# Lecture notes: fitting an antibody to a helical face of VapC

The target is the ribonuclease VapC from Phyllobacteriaceae, a family of enzymes best known as the toxin halves of bacterial toxin–antitoxin pairs. The site poses a mixed problem. Much of it is helix surface lined with greasy side chains, among them L11, A26, A27, L29 and L30, with W68, I72 and Y76 to one side. Around these lie a proline-rich loop (P20 to P23) and polar spots at Q31, T33, T74 and D75. A binder must cover the grease snugly while satisfying the polar groups at its rim.

Target sequence: MTAYLFDTSVLSATAPGKPPLPPNAAAWLLQQTGNLFVPAFALHELRRGIAKLDRSGATAKALTLMAWLQGITTDYSAEILPIDAAVALEAGLMEDAATAAGSHPGLADILIAATAKANSLTLLTGNLRHFQPLGVPCLNPLTL

The binder is an antibody Fv, with heavy-chain residues marked H: and light-chain residues marked L:, each chain numbered sequentially.

Starting design: VH: EVQLVESGGGLVQPGGSLRLSCAASGFTRLIYLESWVRQAPGKGLEWVSVILFGAGTNYADSVKGRFTISRHNSKNTLYLQMNSLRAEDTAVYYCARSDNVSSVWGQGTTVTVSS VL: DIVMTQSPSFLSASVGDRVTITCRASQGIDNFLAWYQQKPGKAPKLLIYAASYLQSGVPSRFSGSGSGTEFTLTISSLQPEDFATYYCQQLYDLFRLTFGQGTKLEIK

Folding the sequences together gives this model.
């Protein structure tokens, strides 16, 4: 039984105003319902982007996206995974290993990858290159 | 929680057209499908059409080419355009919003195709 | 199309009986199967999702089992309010969401 963690790229691909998902991607994701998890840090990134839109005057778009984000927090309330001690410890190890290998991934990618690893989840990302140096199982559902 | 309300049913002559609406209220799940399901008097449930979230559509063979499923993004409303109606299309039509772990249905709207 | 075949089409039983309804798929559908209850004049109500998981608010006397091609809905101790028609639906082929023909359950 494989369980999956959204990164922000795949989660945001479902936002209002985005191009339709490819049909095979939509069908596959729908069949994974019940085994899909959301990292708390993806909510941070989404909320930050919405706040920027509102501040820059795109107020109607920001309101639409806030309703969408609120739907995520309601519908996935049990599947939102925190940055707890286990995740934080894994993130520290990952950051050091990446530095030792000459890679400098951002803290956001490290925290999301550590959330996946600490919870034994496969990461769903459109940015496979960003996560390969961090050594977690990854899948791009948008290219199925 | 999502609530679904169908409308647009009625009496229509063979060869006529109707458009059914399904108004959704409340917040929805992130990934879901929307469908139309019909039930002729005294008969079982028959799947009619589907639209996958952000993706393509499909139809039962009995309605393909005559019915069109669509959505209005800003109204959170699902439609079924029914053309070239036949007596065998007489049924209660339900809209449903589903994913792998949930299914929410409207109350149904009645379509009667009769001379 | 994935053909869903229910048996029996009609079932008559007494209050307190254990009742089993079966659903067979024409090809493997993993656990992508739902069971619905429909009372006269009402919309169908989801009972069981993913073959075996009980929907919130559904009494624990209902249970589902099976995978692949054969599935069962069981009512462990039939109650008078369980008079209804029961349907299975496959959600394996999401572009053609076929239903079983239904099982009408009558209480003696």
């Amino acid at each position: 039984m494989t369980a999956y963690l959204f990164d922000t790229s795949v989660l945001s691909a479902t936002a209002p105003g985005k191009p339709p998902l490819p049909p095979n991607a939509a069908a596959w994701l729908l069949q994974q319902t019940g085994n899909l998890f959301v990292p708390a840090f993806a909510l941070h990134e989404l909320r930050r982007g919405i706040a920027k839109l509102d501040r820059s005057g795109a107020t109607a778009k920001a309101l639409t996206l806030m309703a969408w984000l609120q739907g995520i927090t309601t519908d996935y309330s049990a599947e939102i995974l925190p940055i707890d001690a286990a995740v934080a410890l894994e993130a520290g190890l990952m950051e050091d290993a990446a530095t030792a290998a000459g890679s400098h991934p951002g803290l956001a990618d490290i925290l999301i990858a550590a959330t996946a690893k600490a919870n034994s989840l496969t990461l769903l990302t459109g940015n496979l290159r960003h996560f390969q140096p961090l050594g977690v199982p990854c899948l791009n559902p948008l290219t199925l | 929680e999502v609530q679904l309300v169908e409308s647009g049913g009625g009496l229509v002559q063979p060869g006529g057209s109707l458009r059914l609406s399904c108004a959704a209220s409340g917040f929805t799940r992130l990934i879901y499908l929307e469908s139309w399901v019909r039930q002729a008097p005294g008969k079982g449930l028959e799947w009619v059409s589907v639209i996958l979230f952000g993706a393509g559509t499909n139809y039962a063979d009995s309605v393909k080419g005559r019915f069109t499923i669509s959505r209005h993004n800003s109204k959170n409303t699902l439609y079924l355009q029914m053309n070239s109606l036949r007596a065998e299309d007489t049924a209660v039509y339900y809209c449903a919003r589903s994913d792998n772990v949930s299914s929410v249905w409207g109350q149904g709207t009645t379509v009667t195709v009769s001379s | 199309d994935i053909v869903m075949t229910q048996s029996p089409s009609f079932l008559s039983a007494s209050v307190g009986d254990r009742v089993t309804i079966t659903c067979r798929a024409s090809q493997g559908i993993d656990n992508f199967l739902a069971w619905y209850q429909q009372k006269p004049g009402k919309a169908p109500k989801l009972l069981i999702y993913a073959a075996s998981y009980l929907q919130s608010g559904v009494p624990s006397r209902f249970s589902g089992s099976g995978s692949g091609t054969e599935f069962t809905l069981t009512i462990s101790s039939l109650q008078p309010e369980d008079f209804a028609t029961y349907y299975c639906q496959q959600l394996y082929d999401l572009f053609r969401l076929t239903f079983g023909q239904g099982t009408k359950l009558e209480i003696k």

Structures and binding changes alike come from a computational model; nothing here was measured. Each trial altered the baseline, meaning the best design so far. Swaps predicted to improve binding were kept in a new baseline; all others were dropped.

1. Trial 1 was H:T28S + L:Y92W. H:T28, in CDR-H1, made only slight contact with target D75, while L:Y92, in CDR-L3, made a backbone hydrogen bond to Q31. Binding strength for the H:T28S + L:Y92W variant was predicted to be lower than for the baseline, which stayed as it was. H:S28 gained a backbone hydrogen bond to D75, but L:W92 kept only a light touch on Q31. The larger tryptophan ring may have fitted less well beside Q31, though the paired swaps cannot be separated.

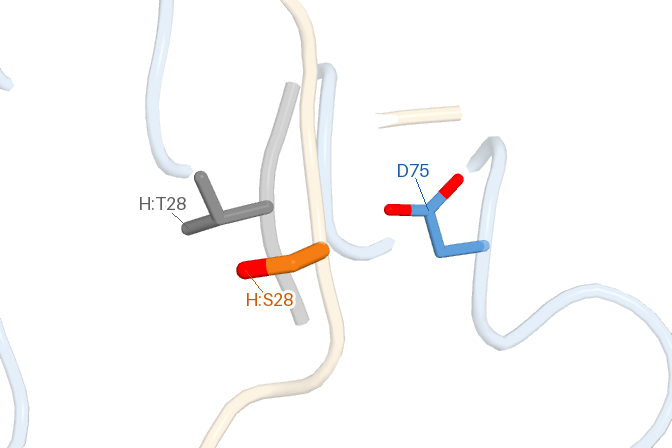
Close-up of H:T28S near target D75, with the old side chain in gray, the new one in orange and the target's residues in blue. In every panel, a dashed line is a polar contact in that particular model; the description keeps to bonds found in a majority of the models.

2. Trial 2 was H:L30I + H:G54N + H:N100I. H:L30 (CDR-H1) lay against target F6, L11, W68, I72 and Y76. H:G54 (CDR-H2) grazed P20 and L21, and the side chain of H:N100 (CDR-H3) hydrogen-bonded to the backbone of T33. The triple variant was a keeper, predicted to bind the target better, and became the new baseline. H:I30 held W68, I72 and Y76 but let go of F6 and L11; H:N54 still made only glancing contacts. H:I100 gave up the hydrogen bond and covered L30, Q31 and T33 instead. That greasier contact may have helped, but no single swap can take the credit.

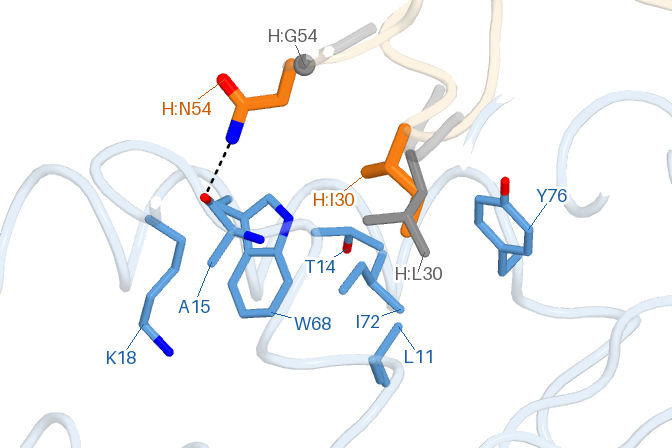
Close-up of H:L30I and H:G54N, with target residues L11, T14, A15, K18, W68, I72 and Y76.

3. Trial 3 was H:I31N + H:L52I. H:I31 (CDR-H1) nestled against target F6, L29 and L30, and H:L52 (CDR-H2) sat on A26 and A27. The H:I31N + H:L52I pair was predicted to compromise affinity for the target severely, so the baseline was unchanged. The model could not place this variant reliably, so no new contacts can be read. Putting polar asparagine against leucines is a plausible cost, but the reshaped side chain at H:52 may share the blame.

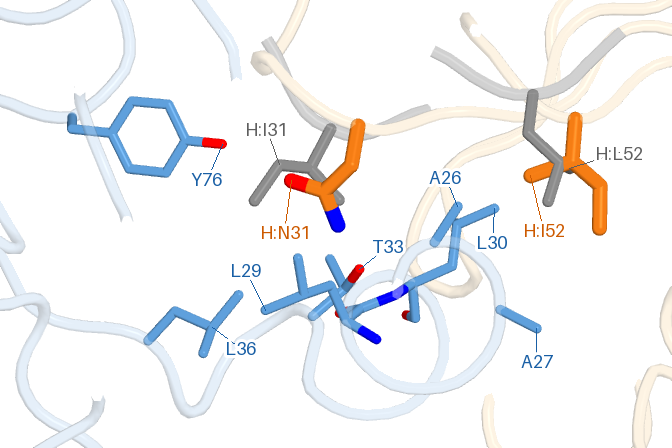
Close-up of H:I31N and H:L52I, with target residues A26, A27, L29, L30, T33, L36 and Y76.

4. Trial 4 was H:F27I + H:L52Y + H:N54Q. H:F27 (CDR-H1) had no lasting contact with the target, H:L52 covered A26 and A27, and H:N54 brushed A15, K18, P20 and L21. Predicted binding strength for this variant was far lower than for the baseline, which was retained. Again the model gave no dependable placement. Tyrosine is much bulkier than leucine and may not have fitted over the two small alanines, but three swaps changed together.

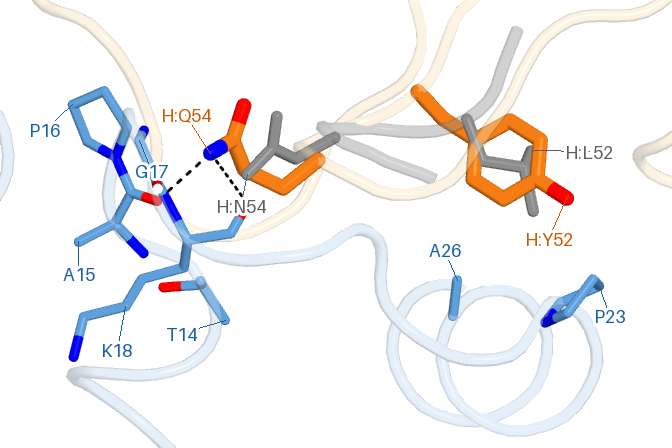
Close-up of H:N54Q and H:L52Y, with target residues T14, A15, P16, G17, K18, P23 and A26.

5. Trial 5 was H:R29I + H:F53G + L:F95Y. H:R29 (CDR-H1) made a backbone hydrogen bond to target D75 and lay along Y76. H:F53 (CDR-H2) covered T14, L21, A26, L29 and L30, while L:F95 (CDR-L3) rested on P23. This variant was one to drop, predicted to bind the target far worse, and the baseline carried on. Its position on the target was too uncertain to interpret. Glycine has no side chain to replace the broad phenylalanine contact, a likely though unisolated cause.

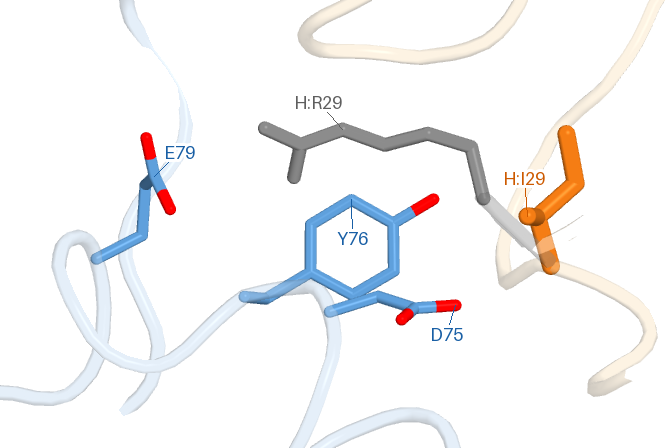
Close-up of H:R29I, with target residues D75, Y76 and E79.

6. Trial 6 was H:G56S + H:D99N. H:G56 (CDR-H2) had no stable contact with the target, and H:D99 (CDR-H3) sat against T33. Together, H:G56S + H:D99N was predicted to boost affinity for the target, and both swaps entered the baseline. H:S56 now reached P23, H:N99 stayed against T33, and the unchanged H:N54 came to rest on A26. Removing the aspartate's negative charge while keeping a similar size may have suited this spot, but the serine could equally have contributed.

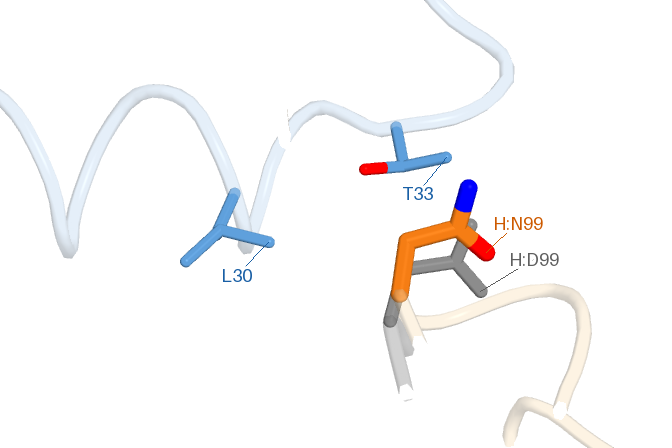
Close-up of H:D99N, with target residues L30 and T33.

7. Trial 7 was H:R29Q alone. H:R29 made a backbone hydrogen bond to target D75 and also leaned on that residue. Binding strength for the H:R29Q variant was predicted to be higher than for the baseline, so H:Q29 was carried forward. The new side chain barely met D75, although neighboring H:T28 now settled against T74. On contacts at H:29 alone, a loss might have been expected; the listed contacts do not clearly explain the gain.

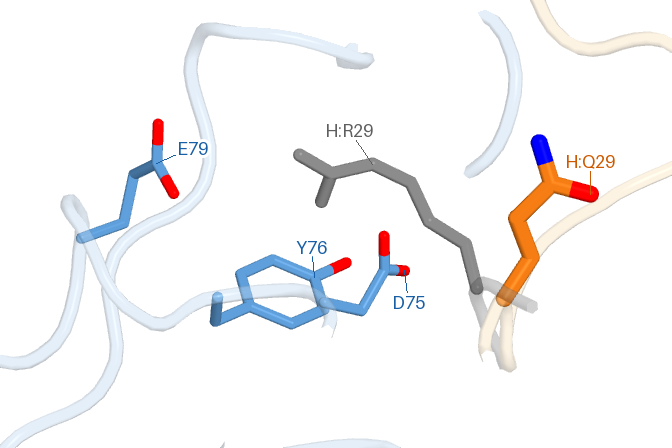
Close-up of H:R29Q, with target residues D75, Y76 and E79.

8. Trial 8 was H:N99H, again a single swap. H:N99 sat against target T33. The H:N99H variant was a drop, with much worse binding predicted, and asparagine stayed in the baseline. H:H99 kept its contact with T33 and even added a backbone hydrogen bond there, while H:I100 lost its contact with Q31. The bulkier ring may have disturbed its neighbor, but such small changes hardly account for so large a predicted loss.

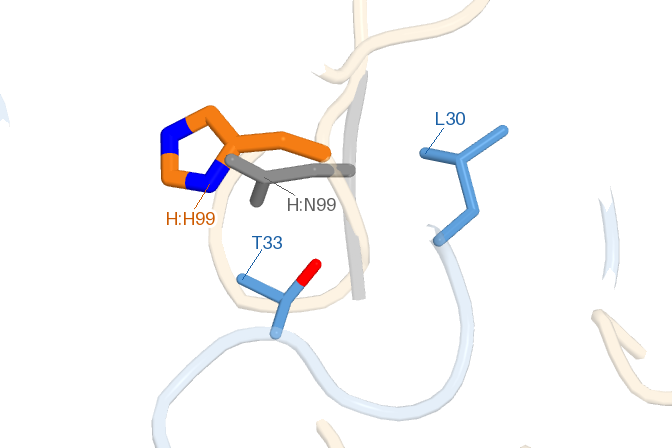
Close-up of H:N99H, with target residues L30 and T33.

9. Trial 9 was H:N54V + L:Y92H. By now the side chain of H:N54 hydrogen-bonded to the backbone of target L21 and lay against L21 and A26; L:Y92 held its backbone hydrogen bond to Q31. The H:N54V + L:Y92H pair was predicted to compromise affinity badly, and neither swap was kept. H:V54 still covered L21 and A26, and L:H92 retained the bond to Q31, but H:F53 lost L29. Valine's side chain cannot form asparagine's hydrogen bond, which may explain part of the loss, with L:Y92H an unresolved partner.

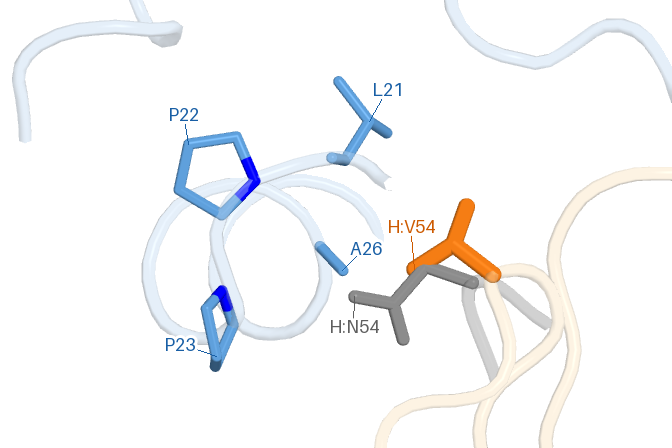
Close-up of H:N54V, with target residues L21, P22, P23 and A26.

10. Trial 10 was L:F32I + L:L91F. L:F32 (CDR-L1) rested on target Q31, which L:L91 (CDR-L3) only skimmed. Predicted binding strength for the pair was lower than for the baseline, which remained in place. Neither new residue kept a lasting contact with the target, and H:L33 lost its hold on L30. Isoleucine lacks the broad, flat ring that had covered Q31, a reasonable but unproven explanation.

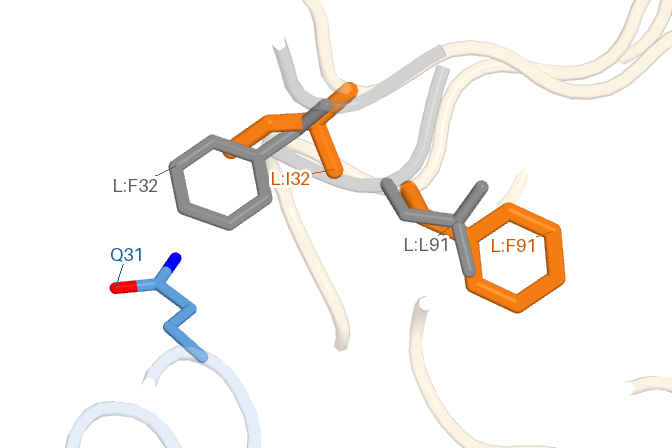
Close-up of L:F32I and L:L91F, with target residue Q31.

11. Trial 11 was H:L52M + H:F53V. H:L52 covered target A26, A27 and L30, beside H:F53 on T14, L21, A26, L29 and L30. The double variant was dropped, its binding to the target predicted to be far worse. The modelled placement was not trustworthy enough to give new contacts. Valine is too small to span everything phenylalanine had covered, though the effect of methionine cannot be told apart.

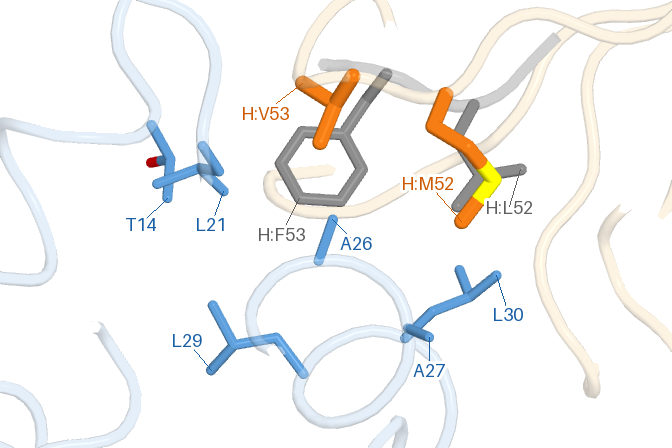
Close-up of H:F53V and H:L52M, with target residues T14, L21, A26, A27, L29 and L30.

12. Trial 12 was H:L33A + H:F53L. H:L33 (CDR-H1) sat on target L30, and H:F53 filled the same broad patch as before. The H:L33A + H:F53L pair was predicted to compromise affinity for the target heavily, leaving the baseline untouched. No firm placement emerged. Both swaps trimmed greasy bulk facing L30, which may have left that region poorly filled.

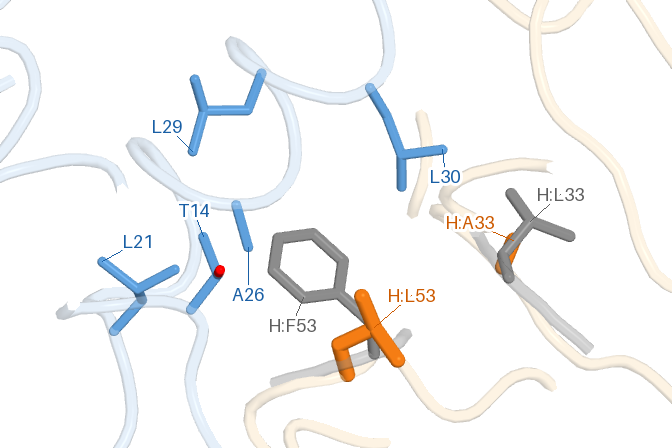
Close-up of H:F53L and H:L33A, the variant laid onto the earlier design's pose, with target residues T14, L21, A26, L29 and L30.

13. Trial 13 was H:S98T + H:I100L. H:S98 (CDR-H3) just grazed target L30, and H:I100 lay against Q31 and T33. Binding strength for this variant was predicted to be higher than for the baseline, and both swaps were adopted. H:T98 still only grazed L30, while H:L100 covered L30 and Q31. Elsewhere H:I31 reached T14, and H:N99 and L:L91 gained backbone hydrogen bonds to T33 and Q31. Leucine's differently branched side chain may have favored the contact with L30, but H:S98T was not tested apart.

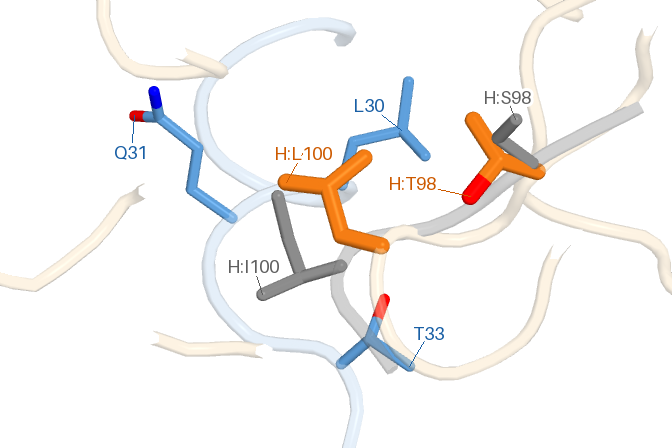
Close-up of H:I100L and H:S98T, with target residues L30, Q31 and T33.

14. Trial 14 was H:Y32L + H:F53L. H:Y32 (CDR-H1) made only marginal contact with target L30, while H:F53 still covered T14, L21, A26, L29 and L30. The variant was a drop, predicted to bind the target far worse, so the baseline held. The model offered no reliable pose. Losing the phenylalanine ring from the broader contact is the likelier cause, but losing the tyrosine could also matter.

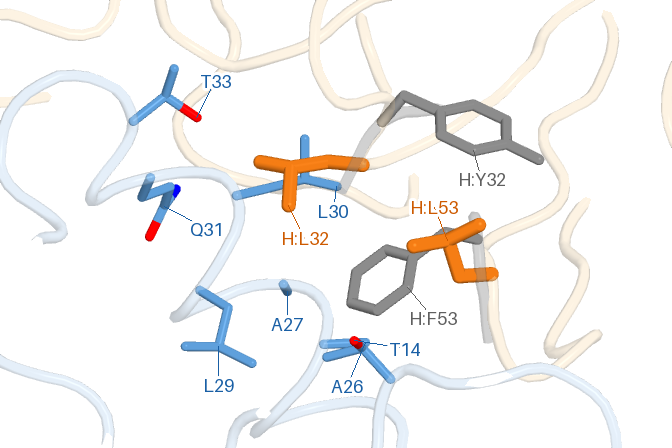
Close-up of H:F53L and H:Y32L, the variant laid onto the earlier design's pose, with target residues T14, A26, A27, L29, L30, Q31 and T33.

15. Trial 15 was H:T28L + L:L94K. H:T28 sat against target T74, and L:L94 (CDR-L3) covered A27 and L30. The H:T28L + L:L94K pair was predicted to compromise affinity for the target greatly, and neither swap was kept. The variant's placement was unresolved. Lysine would bring a positive charge to a greasy patch, a plausible penalty, though H:T28L may have added its own.

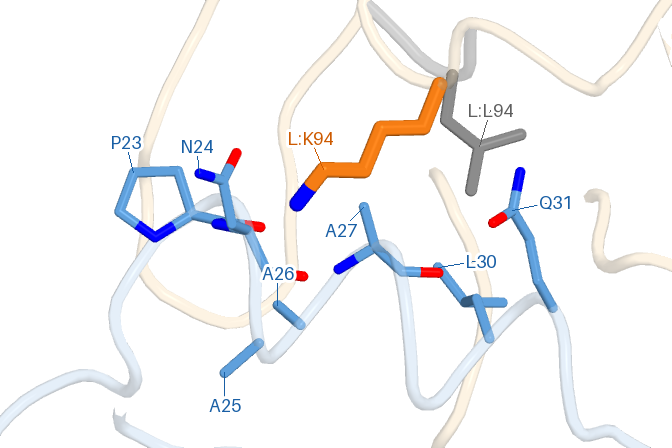
Close-up of L:L94K, the variant laid onto the earlier design's pose, with target residues P23, N24, A25, A26, A27, L30 and Q31.

The overall best design is therefore the one from trial 13. It carries H:R29Q, H:L30I, H:G54N, H:G56S, H:S98T, H:D99N and H:N100L, the last reached by way of isoleucine. It is predicted to bind far better than the starting design.

Final design: VH: EVQLVESGGGLVQPGGSLRLSCAASGFTQIIYLESWVRQAPGKGLEWVSVILFNASTNYADSVKGRFTISRHNSKNTLYLQMNSLRAEDTAVYYCARTNLVSSVWGQGTTVTVSS VL: DIVMTQSPSFLSASVGDRVTITCRASQGIDNFLAWYQQKPGKAPKLLIYAASYLQSGVPSRFSGSGSGTEFTLTISSLQPEDFATYYCQQLYDLFRLTFGQGTKLEIK

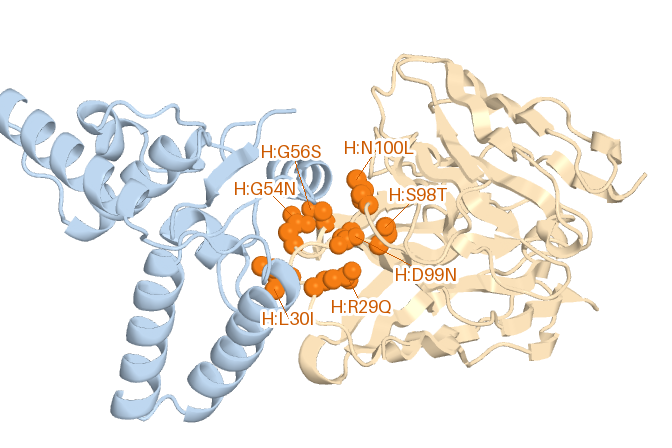
The whole final complex, with the target in pale blue, the binder in pale orange and the side chains that differ from the start as orange spheres.

**What this target wants from a binder**

The predictions favor a greasy, well-filled center. H:F53 spans T14, L21, A26, L29 and L30, and every variant replacing it with glycine, valine or leucine was predicted to be far worse, always alongside another swap. H:L52 beside it tells a similar story: isoleucine, tyrosine and methionine all appeared in failed combinations. Keeping leucine at H:33 and L:94 and isoleucine at H:31 also looks prudent, as does an aromatic ring at L:32.

The rim asks for compact polar groups. Asparagine at H:54 can hydrogen-bond to the backbone of L21, and asparagine at H:99 suits T33, where histidine alone was predicted to cost a great deal. Glutamine at H:29 was predicted to beat arginine in a clean single test. Threonine at H:28 and tyrosine at L:92 are the safer choices, although their alternatives were only tried in pairs. At H:100, a greasy side chain reaching L30 and Q31 appeared in both favored combinations.

What to avoid, on these predictions, is shrinking the central side chains, placing charge or polarity against the leucines and alanines, and judging a swap by its contacts alone: H:R29Q lost contact and was still predicted to gain.